Engineer: An exposed tryptophan in a loop is the feature that stands out on this target, a VapC-family ribonuclease toxin from Steroidobacter. A 93-residue minibinder is docked over it. Here are the two starting sequences.

Target: MKGYLLDVNVLIALAWPNHTEHERVQEWFAKERAKGWATCLVTQLTFIRVSSNATFPYHVSPSVAQRYLSEITSLPDHSFWAEPTYGYAHQAFGRTMPNTSTHLSVTDGYLATLALIHGGRLATLDTQLPRVYDSAVLV

Starting binder: DLIEKLKKFKENAQLFYEFFNKFFGGENSEESAKIFIEIMLEQAKKMGFSEEFLDEFEKLKGKLEKEGLSLEEVFKELFKVIKDFLKKEEEEQ

A model of the two together, with the target as the first chain:
Amino acid sequence: MKGYLLDVNVLIALAWPNHTEHERVQEWFAKERAKGWATCLVTQLTFIRVSSNATFPYHVSPSVAQRYLSEITSLPDHSFWAEPTYGYAHQAFGRTMPNTSTHLSVTDGYLATLALIHGGRLATLDTQLPRVYDSAVLV
Amino acid sequence: DLIEKLKKFKENAQLFYEFFNKFFGGENSEESAKIFIEIMLEQAKKMGFSEEFLDEFEKLKGKLEKEGLSLEEVFKELFKVIKDFLKKEEEEQ
Repeated sequence: MKGYLLDVNVLIALAWPNHTEHERVQEWFAKERAKGWATCLVTQLTFIRVSSNATFPYHVSPSVAQRYLSEITSLPDHSFWAEPTYGYAHQAFGRTMPNTSTHLSVTDGYLATLALIHGGRLATLDTQLPRVYDSAVLV
Repeated sequence: DLIEKLKKFKENAQLFYEFFNKFFGGENSEESAKIFIEIMLEQAKKMGFSEEFLDEFEKLKGKLEKEGLSLEEVFKELFKVIKDFLKKEEEEQ
């Protein structure tokens, strides 16, 4: 197993220690981080967007969020998981699209499939994702 | 209430320091210190602290950039700023 792609909800809860789910995610991360953990372009962009949203209680500027993300991803047990050639047009994503029934779940399907392509799992706080995607695991 | 706000900010600073120390392991301490102070400054602005309080942060940020303070050194300096403002407010009551 190649470790875990961190869903955005896990990455946010981990990175912001005053987040309601922080302790839960931090405890899981402490146990599991040695297996390897990853981010991808989508989770990185979403991290910056969420962390800099004025409605986020701990929001910072986009530039500060980017520098924080840069420091987080510099850790030696982190890997960047790139999309395959053609990105979302890749055939693997087509095979998971039937499970992606609404526009609201398109990103979930992308992340679960990307984790599978890289030989790992998608770590998520969303209780429903493991019911839909074999590659998803609940944190 | 400014005293309660300062106490909450102090607790928040401690949480971030302990997390950064654990998560980054101290190996990129100067960079961790830079990110730490920037996050705390943004949070202080959101909480509506005075320009006088925020100026102390800007001074600390400038010192870090010039001298290369560690995360622990920055935290200790920040903690001193918070304690000084708490003492000042308690004396005015």

What surrounds that tryptophan, W16?

Analyst: On the target, W16 sits in a loop with P17 and N18. Beside it are helix residues, including L14, H22, R67, Y68 and E71, and a second loop, Y58 to S61. The binder covers this with two helices. Helix 1 brings F16, F19, F20, F23 and F24; helix 2 brings E31, I35, E38, I39, E42 and K46. Both the complexes and the binding outcomes discussed here are computed, not measured.

Engineer: The first edit is K46H, near the end of helix 2. What does K46 do?

Analyst: Binder K46 H-bonds to the target's H59 and lies against it. With the edit, predicted binding is improved, so H46 joins the baseline. H46 keeps those contacts and adds an H-bond to H59's backbone, while the neighboring E42 gains H-bonds to S61. The extra polar contacts are a plausible reason.

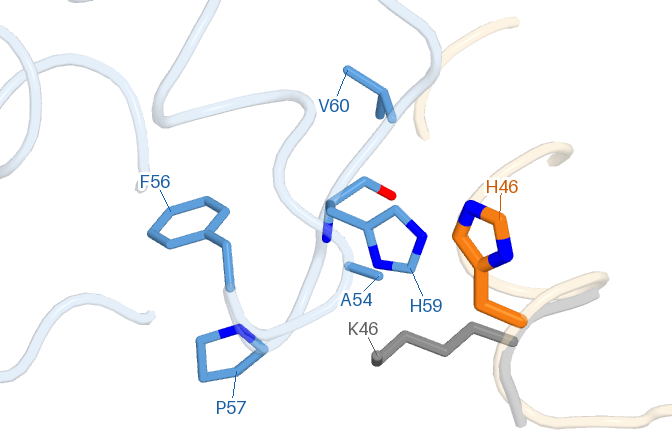
Close-up of K46H near the target's H59 and V60, with the old side chain in gray, the new one in orange and the target's residues in blue. Dashes in these pictures mark polar contacts in a single prediction; only those that persist from model to model count as bonds in the text.

Engineer: Next come three edits together: E42Q and H46K in helix 2, and L60V in helix 3. E42 touches V60, S61 and V64, with H-bonds to S61, and H46 holds H59. Does L60 touch anything?

Analyst: No, L60 has no steady target contact. This design is expected to hurt, and the baseline stays. Q42 keeps its H-bonds to S61, but K46 loses the one to H59's backbone. Elsewhere, E38 loses its salt bridge with R67, and Q43 its H-bond to Y58's backbone. Fewer polar contacts may explain the drop, though the three edits can't be separated.

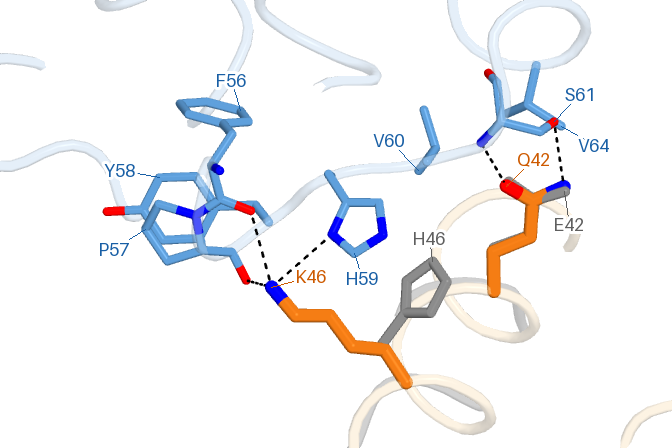
Close-up of E42Q and H46K beside the target's Y58, H59, V60 and S61.

Engineer: E42Q returns, now with E27N at the end of helix 1 and S32T early in helix 2. What do E27 and S32 contribute?

Analyst: Little: E27 grazes the target's P76, and S32 grazes E71. Predicted binding is unchanged, and the edits are not carried forward. N27 now rests on L75 and P76, T32 H-bonds to E71, and Q42 still H-bonds to S61. The salt bridge to R67 passes from E38 to E31. Perhaps the gains and losses cancel, since a positive R67 can pair with either acid.

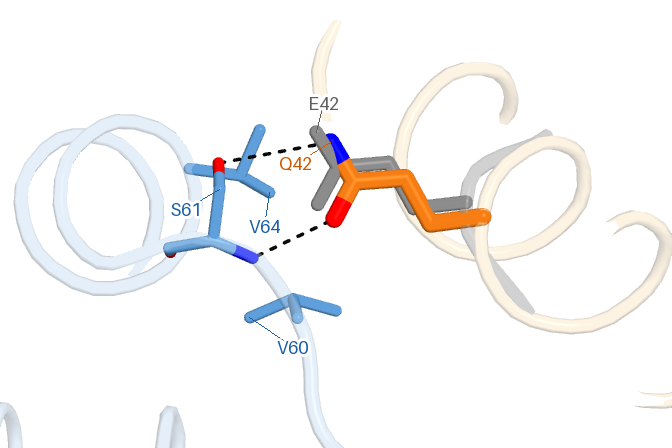
Close-up of E42Q beside the target's V60, S61 and V64.

Engineer: Q43F is a single edit in helix 2. Q43 touches Y58 and H-bonds to its backbone. What does an aromatic do there?

Analyst: Predicted affinity holds steady, so the baseline keeps Q43. F43 gives up the H-bond but lies against both Y58 and W16, and E42 loses one of its two H-bonds to S61. Aromatic contact probably makes up for the lost polar ones.

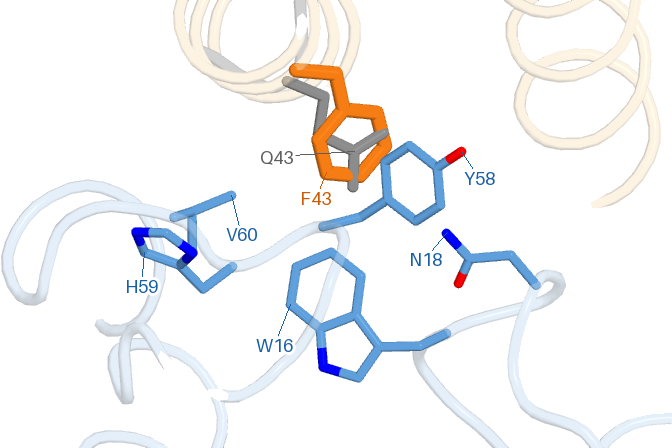
Close-up of Q43F near the target's W16, Y58 and H59.

Engineer: S32T now comes alone. S32 only grazes E71; does the extra methyl group matter?

Analyst: It makes no real difference to predicted binding, and S32 stays. T32 also just grazes E71, without the H-bond seen when this edit came in company. So slight a contact offers little to gain or lose.

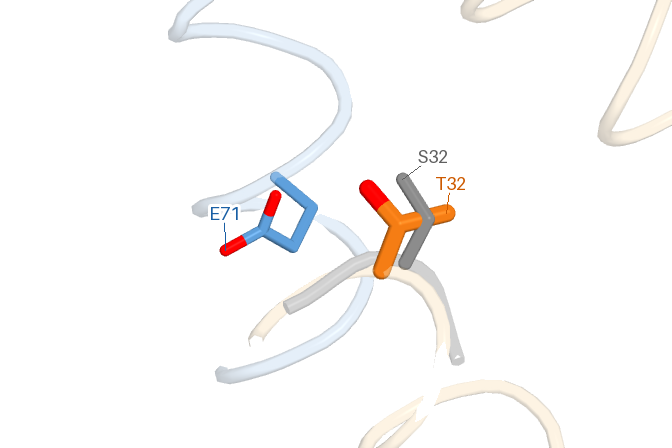
Close-up of S32T beside the target's E71.

Engineer: F23I is in helix 1. F23 reaches into a greasy patch of L14, F29, W37, I72 and L75 on the target. Can a smaller side chain replace it?

Analyst: Predicted affinity is about the same, and F23 remains in the baseline. I23 keeps only F29 and L75, while I39 picks up V60. Both side chains are nonpolar, which may be enough here, although the contacts alone would suggest a loss.

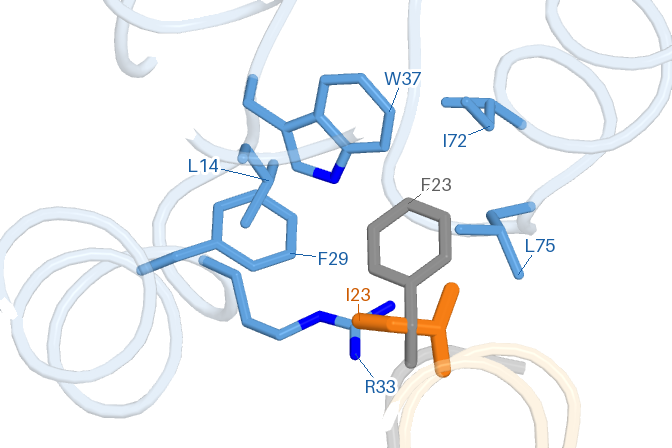
Close-up of F23I near the target's L14, F29, W37, I72 and L75.

Engineer: Three helix 1 edits follow: F19Y, F24D and E27A. F19 covers L14, A15, P17 and H22; F24 covers Y68, E71, I72 and L75; E27 hardly touches P76. What happens?

Analyst: This design is predicted to diminish binding by a large margin, and it is dropped. Y19 gains an H-bond to L14's backbone but keeps only P17 and H22 as packing partners. D24 loses its nonpolar contacts and sits close to E71, and A27 touches nothing steadily. An acid facing another acid is a likely contributor, but the edits came together.

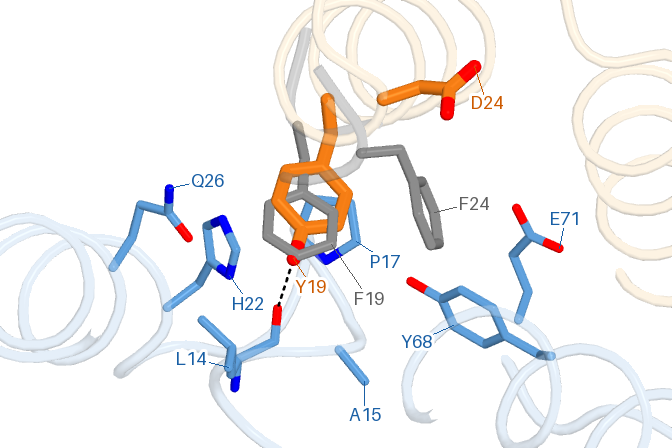
Close-up of F19Y and F24D near the target's L14, P17, H22, Y68 and E71.

Engineer: Another set of three: F19L in helix 1, with E38R and E42F in helix 2. E38 leans on V64 and forms a salt bridge with R67; F19 and E42 are as in the baseline. How does it fare?

Analyst: It is expected to hurt badly, and the baseline stands. The binder is no longer placed reliably on the target, so no new contacts can be read. E38R puts a positive charge where the target has R67, a plausible source of repulsion, but no single edit can be blamed.

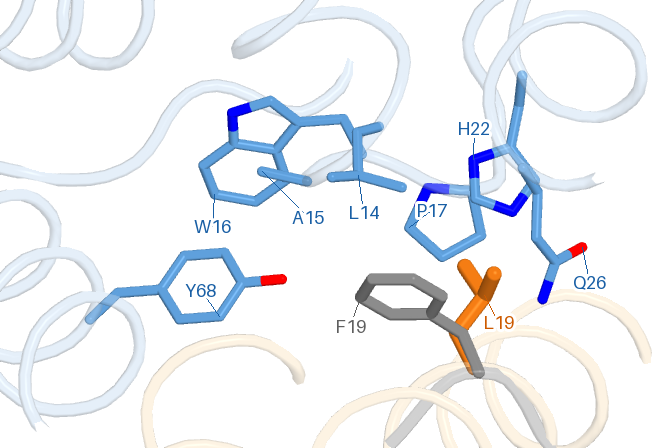
Close-up of F19L laid onto the earlier design's pose, near the target's L14, W16, P17 and H22.

Engineer: Now F20L in helix 1, with E38Y and I39Q in helix 2. F20 lies on Y68, I39 on W16 and Y68, and E38 pairs with R67. Is this set tolerated?

Analyst: No. Predicted binding is sharply reduced, and the baseline is kept. Again the modeled placement is too uncertain to give contacts. The set removes a negative charge near R67 and puts a polar side chain against W16 and Y68; either could matter, but the design doesn't tell them apart.

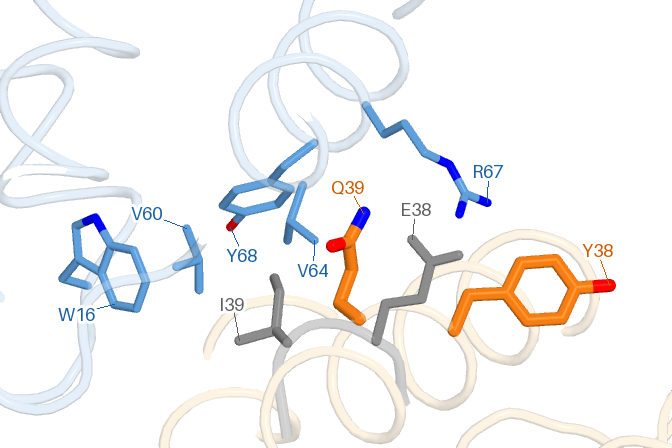
Close-up of E38Y and I39Q near the target's W16, V64, R67 and Y68.

Engineer: The next design combines F19W and F23I in helix 1 with E31D at the start of helix 2. E31 lies against E71 despite the like charge. What changes?

Analyst: Predicted affinity increases, and all three edits enter the baseline. W19 touches L14, P17, H22 and Q26 and H-bonds to L14's backbone. I23 keeps only L75, and D31 remains near E71 without resting on it. K22 gains an H-bond to Q26, and I39 reaches V60. The larger aromatic at 19 may help, but the credit is shared; F23I alone made no difference.

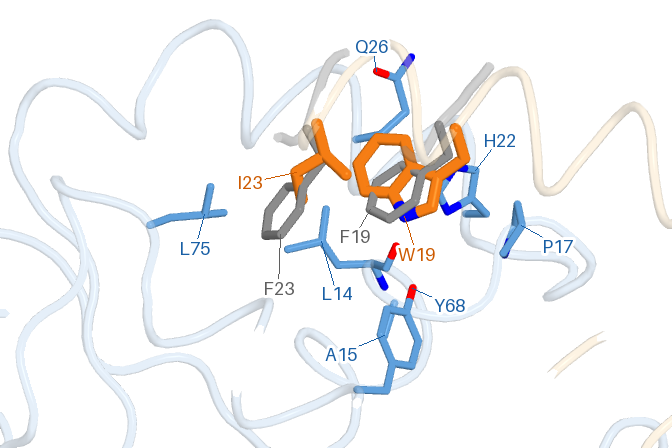
Close-up of F19W and F23I near the target's L14, P17, H22, Q26 and L75.

Engineer: Q43F again, on this new baseline. Q43 still touches Y58 and H-bonds to its backbone. Same answer?

Analyst: Yes, predicted binding is unchanged, and Q43 stays. F43 rests on Y58 but loses the H-bond. As before, aromatic contact seems to stand in for the polar one.

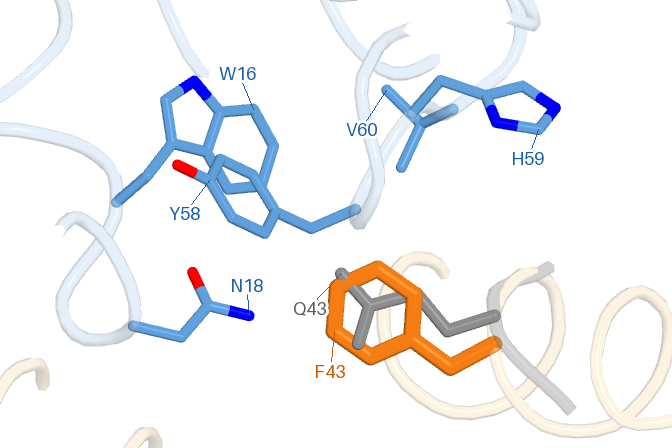
Close-up of Q43F near the target's Y58, H59 and V60.

Engineer: H46S shrinks the side chain facing H59. H46 packs there and H-bonds to both H59's side chain and its backbone. How much of that is needed?

Analyst: Not all of it, apparently: predicted affinity barely moves, and H46 is retained. S46 keeps only the H-bond to H59's backbone. W19 gains an H-bond to Y68 and M47 touches Y58, while I39 loses V60. The surviving backbone H-bond may be the part that counts.

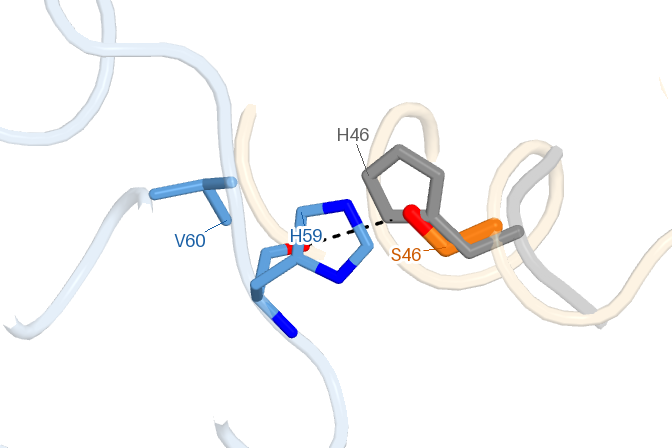
Close-up of H46S beside the target's H59 and V60.

Engineer: W19P acts in the middle of helix 1, where W19 covers L14, P17, H22 and Q26. What does proline do?

Analyst: It is predicted to diminish binding severely, so W19 stays. P19 touches only P17 and H22, and the H-bond to L14's backbone is gone. K22 loses Q26, and E38 loses V64. Proline fits poorly inside a helix and is much smaller than tryptophan, so both shape and contact probably suffer.

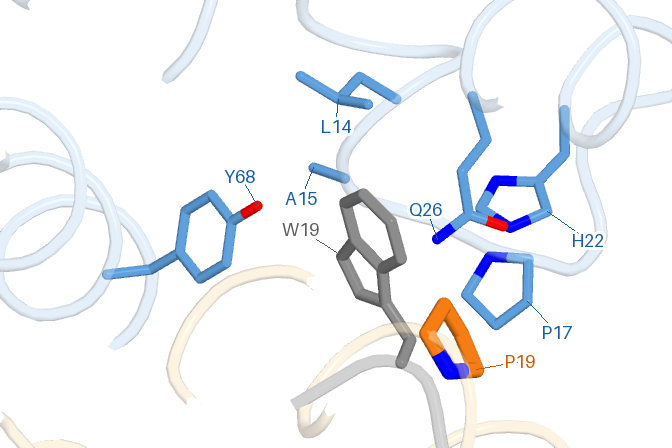
Close-up of W19P near the target's L14, P17, H22 and Q26.

Engineer: E27D shortens an acid at the end of helix 1. Does E27 touch the target in this baseline?

Analyst: Not steadily, and neither does D27. Predicted binding is unchanged, and E27 is kept. Same charge, no contact: there is little here to alter.

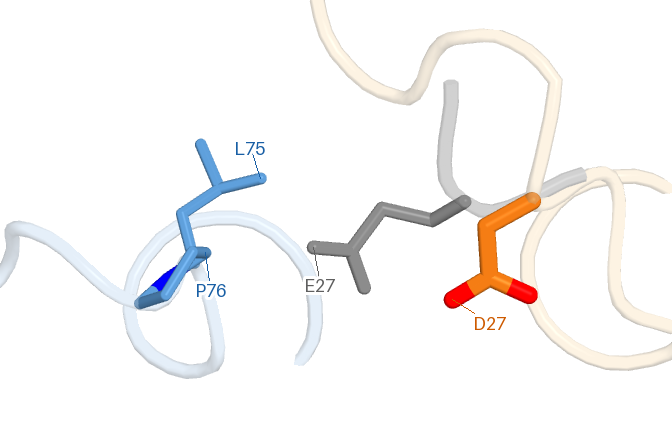
Close-up of E27D near the target's L75 and P76.

Engineer: E42T tests E42 alone. E42 touches V60, S61 and V64 and H-bonds to S61's side chain and backbone. Can threonine cover that?

Analyst: Predicted binding is reduced, and E42 remains. T42 touches only V60, with both H-bonds to S61 gone. Threonine is shorter, so lost reach to S61 is the likely reason.

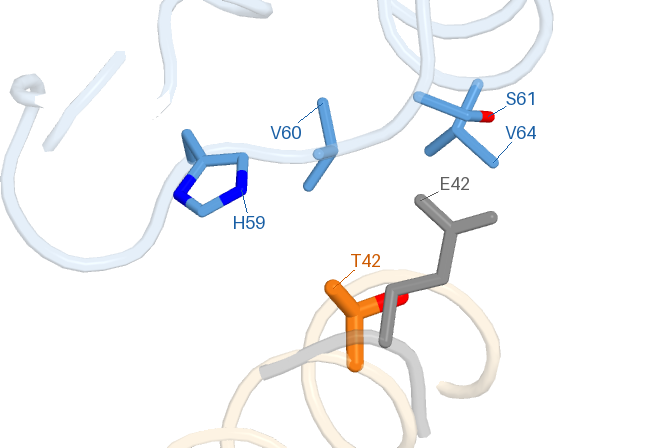
Close-up of E42T near the target's V60, S61 and V64.

Engineer: W19F, E27N and H46K come together. W19 and H46 make the contacts already described, and E27 makes none. What follows?

Analyst: This design is expected to hurt, and it is not adopted. F19 still packs well, adding A15, but loses the H-bond to L14's backbone. K46 touches H59 without any H-bond, and N27 stays idle. K22 also loses Q26. Lost polar contacts are a reasonable explanation, shared between positions 19 and 46.

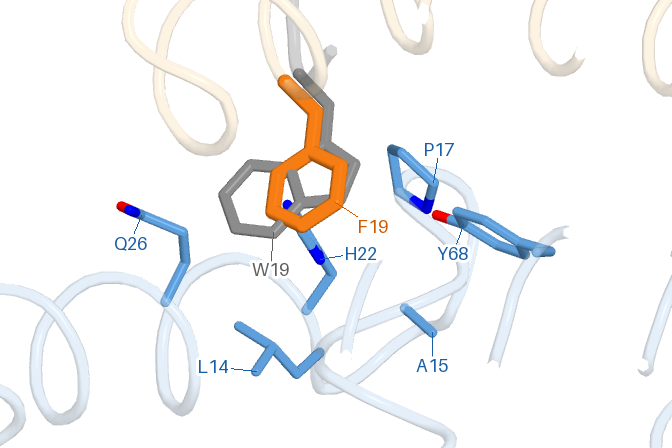
Close-up of W19F near the target's L14, A15, P17, H22 and Q26.

Engineer: F24L in helix 1 joins I35T and E42S in helix 2. F24 covers Y68, E71, I72 and L75; I35 lies on R67 and Y68; E42 holds S61. Do smaller side chains suffice?

Analyst: Predicted affinity decreases, and the baseline is unchanged. L24 touches only E71. T35 keeps Y68 and gains an H-bond to E71, while S42 H-bonds to H59's backbone instead of S61. Lost nonpolar contact probably contributes, as may the lost S61 H-bonds, but the edits aren't separated.

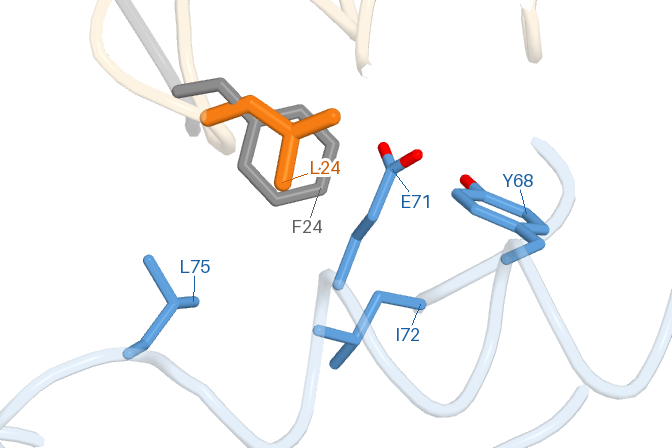
Close-up of F24L near the target's Y68, E71, I72 and L75.

Engineer: Which design ends up best?

Analyst: The one carrying K46H, F19W, F23I and E31D. Its predicted binding is far better than the start's, and its modeled interface is confident.

Final binder: DLIEKLKKFKENAQLFYEWFNKIFGGENSEDSAKIFIEIMLEQAKHMGFSEEFLDEFEKLKGKLEKEGLSLEEVFKELFKVIKDFLKKEEEEQ

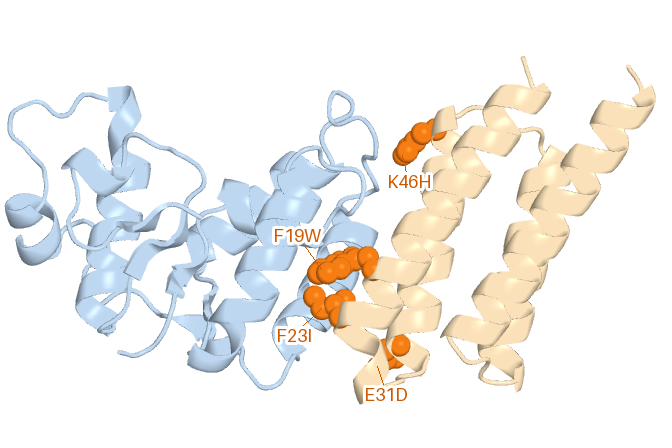
The whole final complex, with the target in pale blue, the binder in pale orange and the side chains that differ from the start as orange spheres.

Engineer: So what does this target want from a binder?

Analyst: The predictions favor a broad aromatic at 19, over L14, P17 and H22; tryptophan appears in the best design, though never tested alone, and proline is clearly to be avoided. Nonpolar side chains suit 20, 24, 35 and 39, around Y68 and W16, but the evidence there comes only from combined edits. Position 23 accepts phenylalanine or isoleucine.

On helix 2, position 42 needs a side chain that reaches S61 with H-bonds: glutamate does, glutamine seems able to, and threonine falls short. An acid at 38 suits R67, though its replacements were tested only in company. At 46, a small or medium polar side chain that H-bonds to H59's backbone looks better than lysine. Position 43 takes glutamine or phenylalanine, and 27 and 32 matter little. Near E71, a new acid at 24 is best avoided.